# Reviewing a nanobody against the Spo0A C-terminal domain

This site asks a binder to cover nonpolar side chains on a largely helical surface while accommodating the acidic and basic groups beside them. Shielding hydrocarbon from water is favorable, but shielding a charge is costly unless it gains a partner. The target is a Desulfosporosinus protein containing the C-terminal domain of sporulation initiation factor Spo0A, and the binder is a 116-residue nanobody.

Target sequence: MEKLDQFDLEVINALRELEIPVHLRGYEYIKTTMKVIKSNPKAIQRVIKLYETIAEMEDTTPSRVERGIRHALESAESDFLTQKKVLGTDRKLTNSEFLATLAEVVRVKLAGVA

Starting nanobody: QVQLVESGGGLVRTGGSLRLSCAASGSTSDILSHKWYRQAPGLQREWIATIYHFGVTEYASSVEGRFTGSRENEETVYLYLNNLEPEDTAVYYCEVLTSDRGRSYWGQGTQVTVSS

A model of the two together, with the target as the first chain:
Amino acid sequence: MEKLDQFDLEVINALRELEIPVHLRGYEYIKTTMKVIKSNPKAIQRVIKLYETIAEMEDTTPSRVERGIRHALESAESDFLTQKKVLGTDRKLTNSEFLATLAEVVRVKLAGVA
Amino acid sequence: QVQLVESGGGLVRTGGSLRLSCAASGSTSDILSHKWYRQAPGLQREWIATIYHFGVTEYASSVEGRFTGSRENEETVYLYLNNLEPEDTAVYYCEVLTSDRGRSYWGQGTQVTVSS
Repeated sequence: MEKLDQFDLEVINALRELEIPVHLRGYEYIKTTMKVIKSNPKAIQRVIKLYETIAEMEDTTPSRVERGIRHALESAESDFLTQKKVLGTDRKLTNSEFLATLAEVVRVKLAGVA
Repeated sequence: QVQLVESGGGLVRTGGSLRLSCAASGSTSDILSHKWYRQAPGLQREWIATIYHFGVTEYASSVEGRFTGSRENEETVYLYLNNLEPEDTAVYYCEVLTSDRGRSYWGQGTQVTVSS
């Protein structure tokens, strides 16, 4: 039986606040990627292997994972003020910067020091 | 190319436990996942667990909660079989999937026999 833990729920909350469209494949890819980073925080340092892993999990290709995530981030409808509130920065982030930043934000929030 | 050795099978009573091992050797830097399957006599091979490179694990519903997979390192994974029942009797196989053109490699299997 699979259950969403607090980390998973906070990721989902952040994605909804950022208004990343839930119907995009990239939304699912972000969630799956965050589960891998939750289990192994160093995974973000090995981005090619990370996308290959997500591609295996989602039955797709690494390039579709990368493009799907990038498209989802570009499709976010929230403004930069909201991004700064949620992520602590208002500059445009690459996929890996976004994923790493989101993981840190969620980890800090769960530690009760946010 | 990758060679696999499964081990840890044996005879146990109902309710018992075993630890299976799958150890890869050769060109192992491209490994994406280790997968466990089992095949009981007269039945089709059944996927039971996947252990991904970074340690995330997925299970078939038939074994979830009783079996636990873990990654020791890039080459070696374990499958802990708990609360075994006679219907778990099978040859257990390990498959390694690599990123090198999506090639997979198989071990010879290890027999698990659960007596009542």

Every structure here, and every gain, loss or neutral effect, is a computational estimate rather than a measurement. Residues are numbered sequentially along each chain, not by an antibody scheme. Each variant is built from and compared with the reference, meaning the best design so far, and all swaps are in the binder.

## D30Y

The binder's Asp30, in CDR1, only grazes target Lys49. Swap in tyrosine and the nanobody ends up a far weaker binder by prediction, so the starting design remains the reference. No reliable pose emerges. The ring may be too bulky here, but the original light contact does not explain so large a loss.

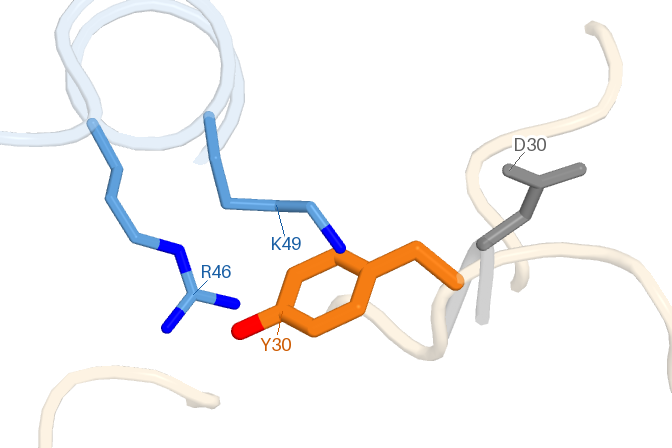
D30Y laid onto the earlier pose, with the old side chain in gray, the new one in orange, and target Arg46 and Lys49 in blue. In every panel, a dashed line is a polar contact in that particular model; the text goes by what most predictions agree on, which may be fewer bonds.

## K35R

Lys35 in CDR1 forms a salt bridge with target Glu56. The K35R variant is predicted to bind far less tightly than the reference and is dropped. It cannot be placed on the target with confidence. Since arginine keeps the positive charge, the position may depend on lysine's reach or smaller tip.

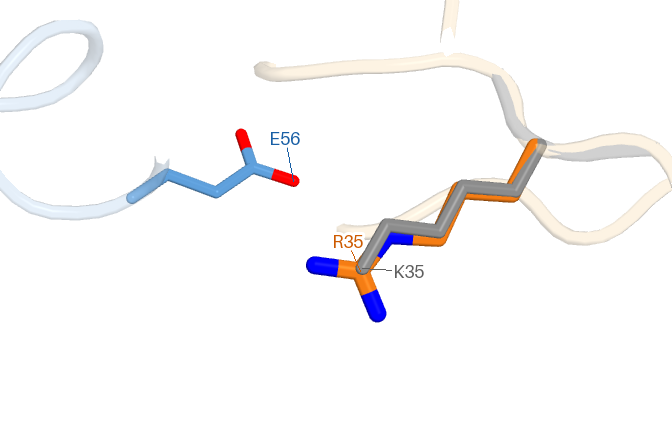
K35R laid onto the earlier pose beside target Glu56.

## L32D, F54L and S99A

Leu32 in CDR1 rests against target Glu52, which Ser99 in CDR3 also brushes. Phe54 in CDR2 nestles among target Val36, Asn40, Ala43, Lys49, Leu50 and Thr53, with a backbone hydrogen bond to Asn40.

With L32D, F54L and S99A together, the variant performs far worse than the reference in the prediction and is discarded. Its pose is uncertain. Asp32 could repel target Glu52, and Leu54 could underfill the ring's space, but this variant cannot separate the effects.

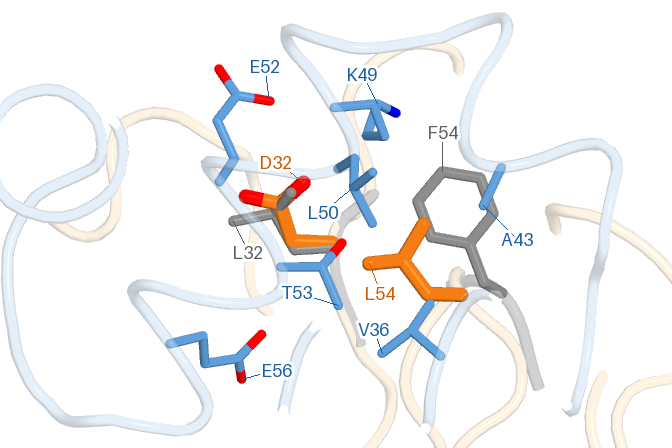
F54L and L32D laid onto the earlier pose, with target Val36, Ala43, Lys49, Leu50, Glu52, Thr53 and Glu56.

## L97M

Leu97 in CDR3 lies against target Glu56. Given L97M, the binder is expected to bind better, and this variant becomes the reference. Methionine meets the same glutamate, so no new partner explains the gain. Its flexible, unbranched chain may simply fit there more comfortably.

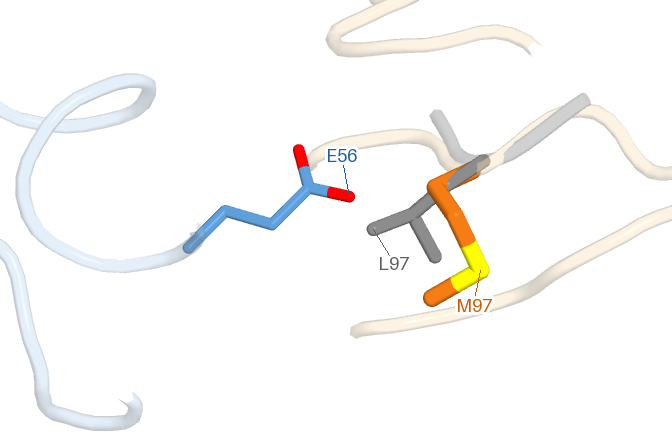
L97M beside target Glu56.

## S29Q, L32I and V56G

In CDR1, Ser29 makes a backbone hydrogen bond with target Lys49 and Leu32 contacts target Glu52. In CDR2, Val56 covers target Val36. Swap in S29Q, L32I and V56G and predicted binding ends up far weaker, so none is kept.

The modelled placement is unreliable. Glycine removes a nonpolar contact and may loosen CDR2, while the other swaps could reshape CDR1, but no single one can be blamed.

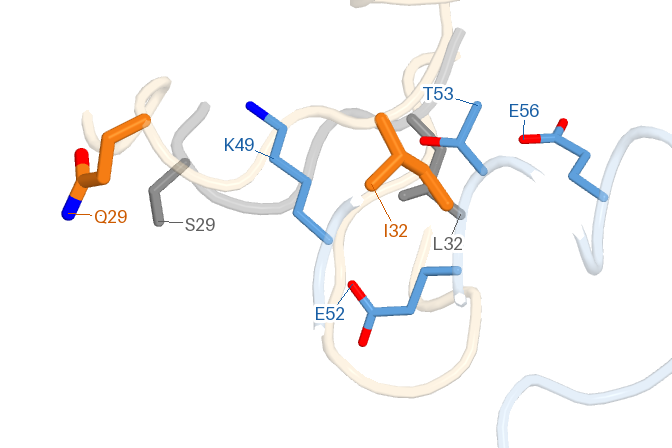
L32I and S29Q with target Lys49, Glu52, Thr53 and Glu56.

## D30S, M97R and G102P

The binder's Asp30 skims target Lys49, its Met97 lies against target Glu56, and its Gly102, in CDR3, has no stable partner. The variant carrying D30S, M97R and G102P is predicted to bind more tightly than the reference and replaces it.

Ser30 still skims the lysine, Arg97 only brushes the glutamate, and Pro102 makes no lasting contact, so the contacts leave the gain unexplained. Positive charge near the target's acidic residues or a stiffer CDR3 might contribute.

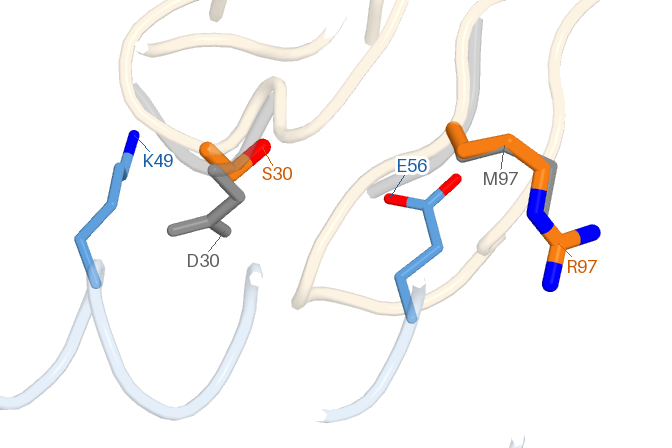
M97R and D30S with target Lys49 and Glu56.

## F54Y

F54Y adds a hydroxyl to the binder ring that sits among target Val36, Asn40, Ala43, Lys49, Leu50 and Thr53. The variant is computed to perform far worse than the reference, and phenylalanine stays.

Tyrosine keeps all these neighbors except Lys49. A plausible cost is that its hydroxyl crowds a largely nonpolar pocket, or gives up water without gaining a hydrogen bond.

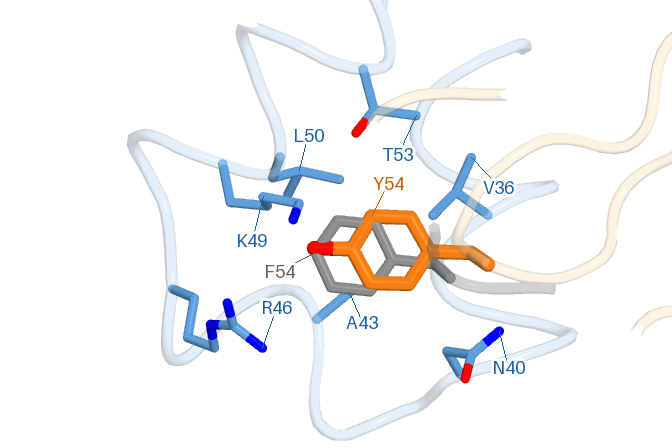
F54Y among target Val36, Asn40, Ala43, Arg46, Lys49, Leu50 and Thr53.

## V56N

The binder's Val56 makes a nonpolar contact with target Val36. Given V56N, the binder is expected to bind much as before, so valine is retained. Asparagine lightly touches target Val36, Ser39 and Met57. Tolerance of a polar amide suggests a partly exposed position where valine's packing is dispensable.

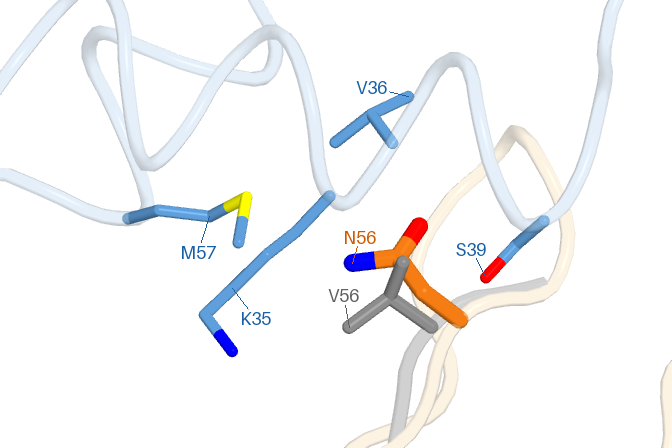
V56N near target Lys35, Val36, Ser39 and Met57.

## H53I

In the current reference, His53 in CDR2 hydrogen-bonds to target Arg46 and leans on target Lys49. Swap in isoleucine and the nanobody ends up a stronger predicted binder, making this the new reference.

Ile53 keeps the lysine contact but gives up the hydrogen bond, and the backbone bond between binder Ile31 and target Lys49 also disappears. Isoleucine may suit the hydrocarbon stem of lysine well enough to outweigh both. Exposed hydrogen bonds often contribute little because water can replace them.

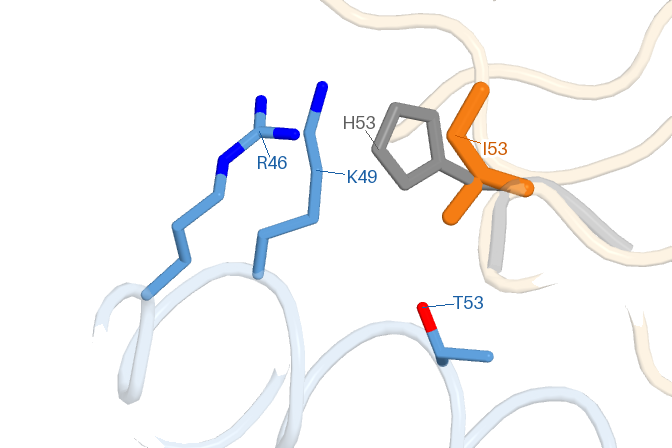
H53I with target Arg46, Lys49 and Thr53.

## R103G

Arg103 in CDR3 has no persistent contact with the target. The R103G variant is predicted to bind about as tightly as the reference and is not adopted. Glycine finds no partner either, and binder Ser99 loses the packing it has by now against target Glu52. Neither that contact nor the arginine appears essential.

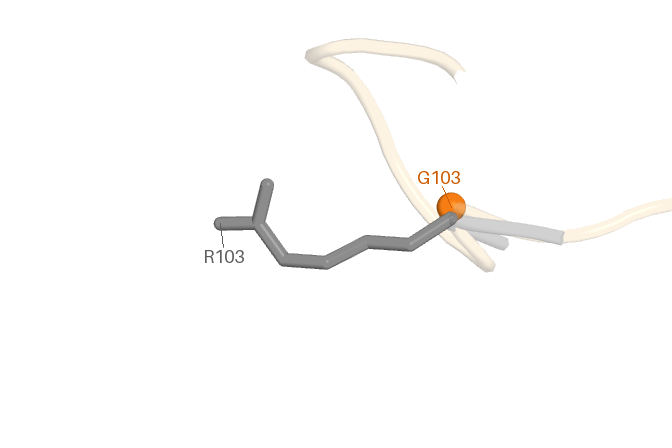
R103G, with no target residue close enough to be drawn.

## F54P

The binder's Phe54 now touches target Arg46 along with its earlier neighbors, and makes the backbone hydrogen bond to target Asn40. In the prediction, F54P performs far worse than the reference and is rejected.

Proline reaches only target Val36 and Thr53, and the bond to Asn40 is gone. Elsewhere, binder Ile31 regains its bond to target Lys49, while binder Ser99 loses its packing on target Glu52. The small ring probably leaves the pocket mostly empty and may also distort the loop.

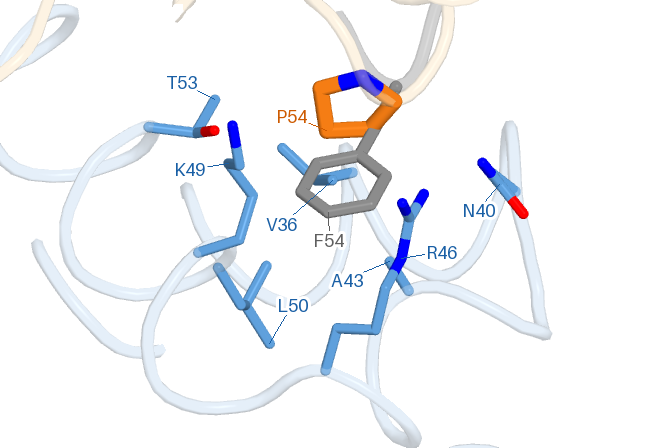
F54P among target Val36, Asn40, Ala43, Arg46, Lys49, Leu50 and Thr53.

## Y52R

Tyr52 in CDR2 lies across target Thr53, Glu56 and Met57. Given Y52R, the binder is expected to bind far worse, so tyrosine stays. No dependable pose results. Although arginine could in principle pair with the glutamate, it probably cannot replace the broad packing face of the ring.

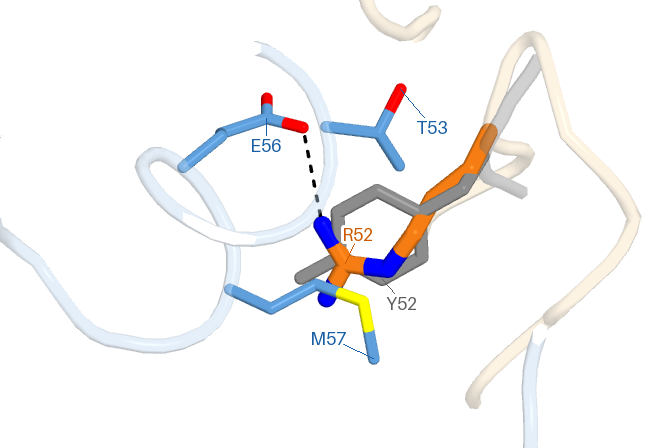
Y52R with target Thr53, Glu56 and Met57.

## S99A

The binder's Ser99 sits against target Glu52. Swap in alanine and predicted binding ends up about level with the reference, which is retained. Alanine keeps the contact, so the hydroxyl seems unnecessary. This points to L32D, F54L or both as the trouble in the earlier triple swap, although the background has since changed.

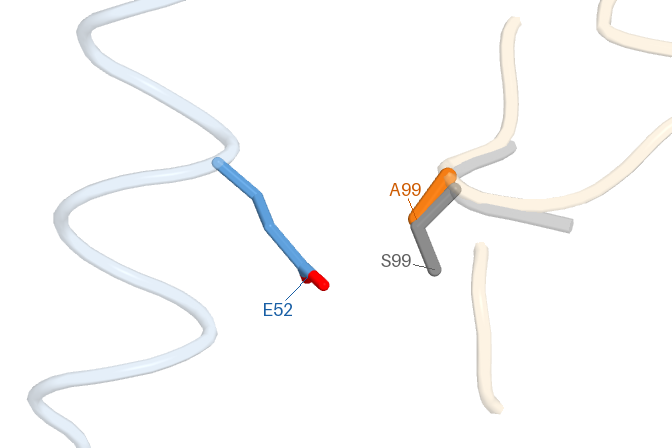
S99A beside target Glu52.

## S99N

S99N puts an amide in place of the same binder serine next to target Glu52. This variant is predicted to bind about as tightly as the reference, and serine stays. Asparagine keeps the packing and adds a hydrogen bond to the glutamate, which may only repay the cost of taking both groups away from water.

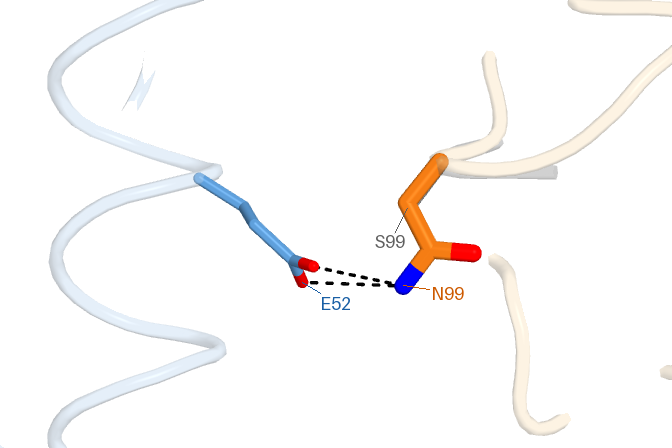
S99N beside target Glu52.

## S30D

The binder's Ser30 now has no regular target contact, and S30D restores the starting residue. The variant is computed to perform on par with the reference, so serine is kept. Aspartate likewise makes no lasting contact. The earlier joint gain therefore more plausibly comes from M97R, G102P or both, though this comparison also carries Ile53.

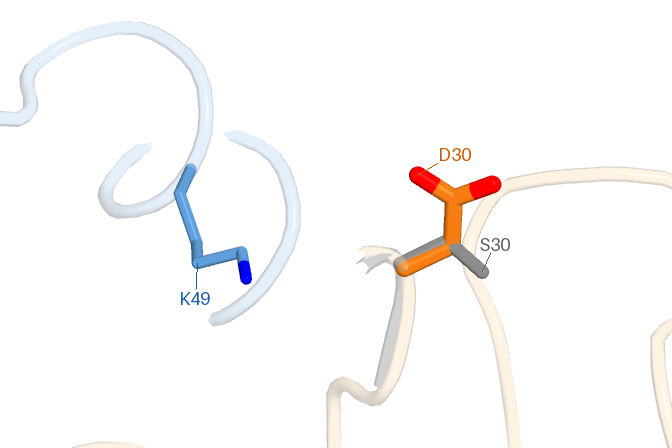
S30D near target Lys49.

## Y52M

Y52M puts a flexible chain in place of the binder ring that spans target Thr53, Glu56 and Met57. Given this swap, the binder is expected to bind worse, and the reference stands.

Methionine holds only target Met57. Target Glu56 also loses its hydrogen bond from binder Ser33 and its salt bridge with binder Lys35, while gaining a salt bridge with binder Arg97. Tyrosine thus seems both to cover the helix and to support the polar contacts beside it.

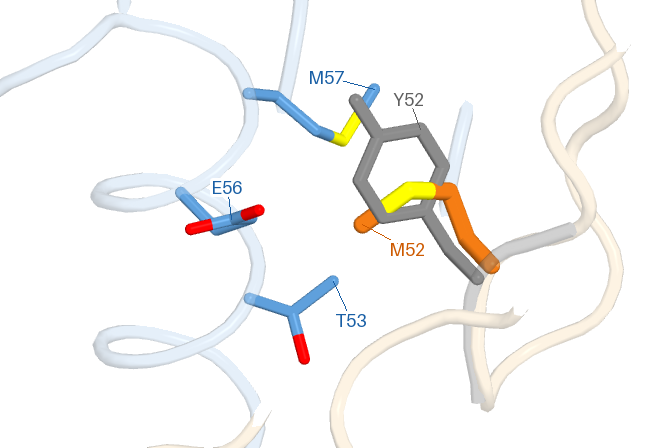
Y52M with target Thr53, Glu56 and Met57.

## E58D

Glu58 in CDR2 just reaches target Met57. Swap in the shorter aspartate and the nanobody ends up with much the same predicted binding, so glutamate remains. The faint contact disappears, which suggests that it contributes little.

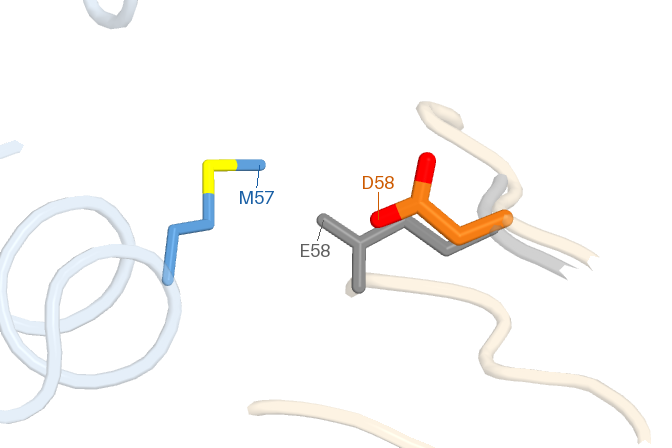
E58D near target Met57.

## L32V

The binder's Leu32 rests on target Glu52. The L32V variant is predicted to bind about as tightly as the reference and is not carried forward.

Valine contacts both Glu52 and Glu56 of the target. The binder also gains a backbone hydrogen bond from Ile31 to target Lys49, packing from Ile53 to target Thr53, and a salt bridge from Arg97 to target Glu56. The interface apparently adjusts to the smaller side chain without net benefit.

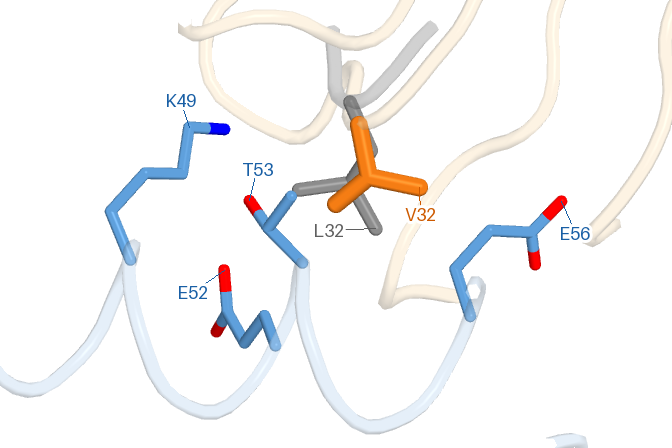
L32V with target Lys49, Glu52, Thr53 and Glu56.

## The resulting design

The best design is the reference established by H53I. It differs from the start by D30S, H53I, L97R (by way of methionine) and G102P. It is predicted to bind far better than the start, and its interface is modelled with confidence.

Final nanobody: QVQLVESGGGLVRTGGSLRLSCAASGSTSSILSHKWYRQAPGLQREWIATIYIFGVTEYASSVEGRFTGSRENEETVYLYLNNLEPEDTAVYYCEVRTSDRPRSYWGQGTQVTVSS

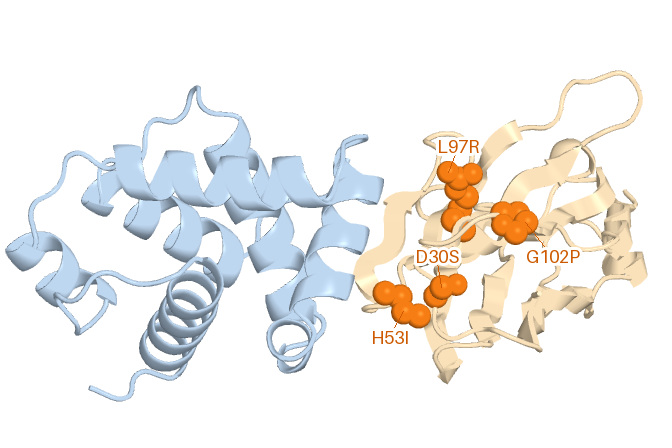
The whole final complex, with the target in pale blue, the binder in pale orange, and side chains that differ from the start as orange spheres.

## What this target wants from a binder

The predictions favor an interface built on two CDR2 aromatics: Phe54 in the pocket around target Val36, Ala43 and Leu50, and Tyr52 across target Thr53, Glu56 and Met57. Between them, at binder position 53, they prefer isoleucine to histidine against target Lys49.

They also favor keeping binder Lys35 paired with target Glu56, alongside the hydrogen bond from binder Ser33. The backbone bond from binder Ser29 to target Lys49 and the salt bridge from framework Glu74 to target Arg46 persist, but Ser29, Ser33 and Glu74 are not tested individually. At binder position 97, methionine is favored over leucine, while arginine is supported only in combination with Ser30 and Pro102.

Other binder positions offer latitude. Predicted binding is similar with leucine or valine at 32, valine or asparagine at 56, either acid at 58, serine, alanine or asparagine at 99, and arginine or glycine at 103. Position 30 accepts serine or aspartate.

The predictions argue against tyrosine at 30, arginine at 35, arginine or methionine at 52, and tyrosine or proline at 54. Overall, they appear to reward a close fit at the central positions more than extra hydrogen bonds or salt bridges around them.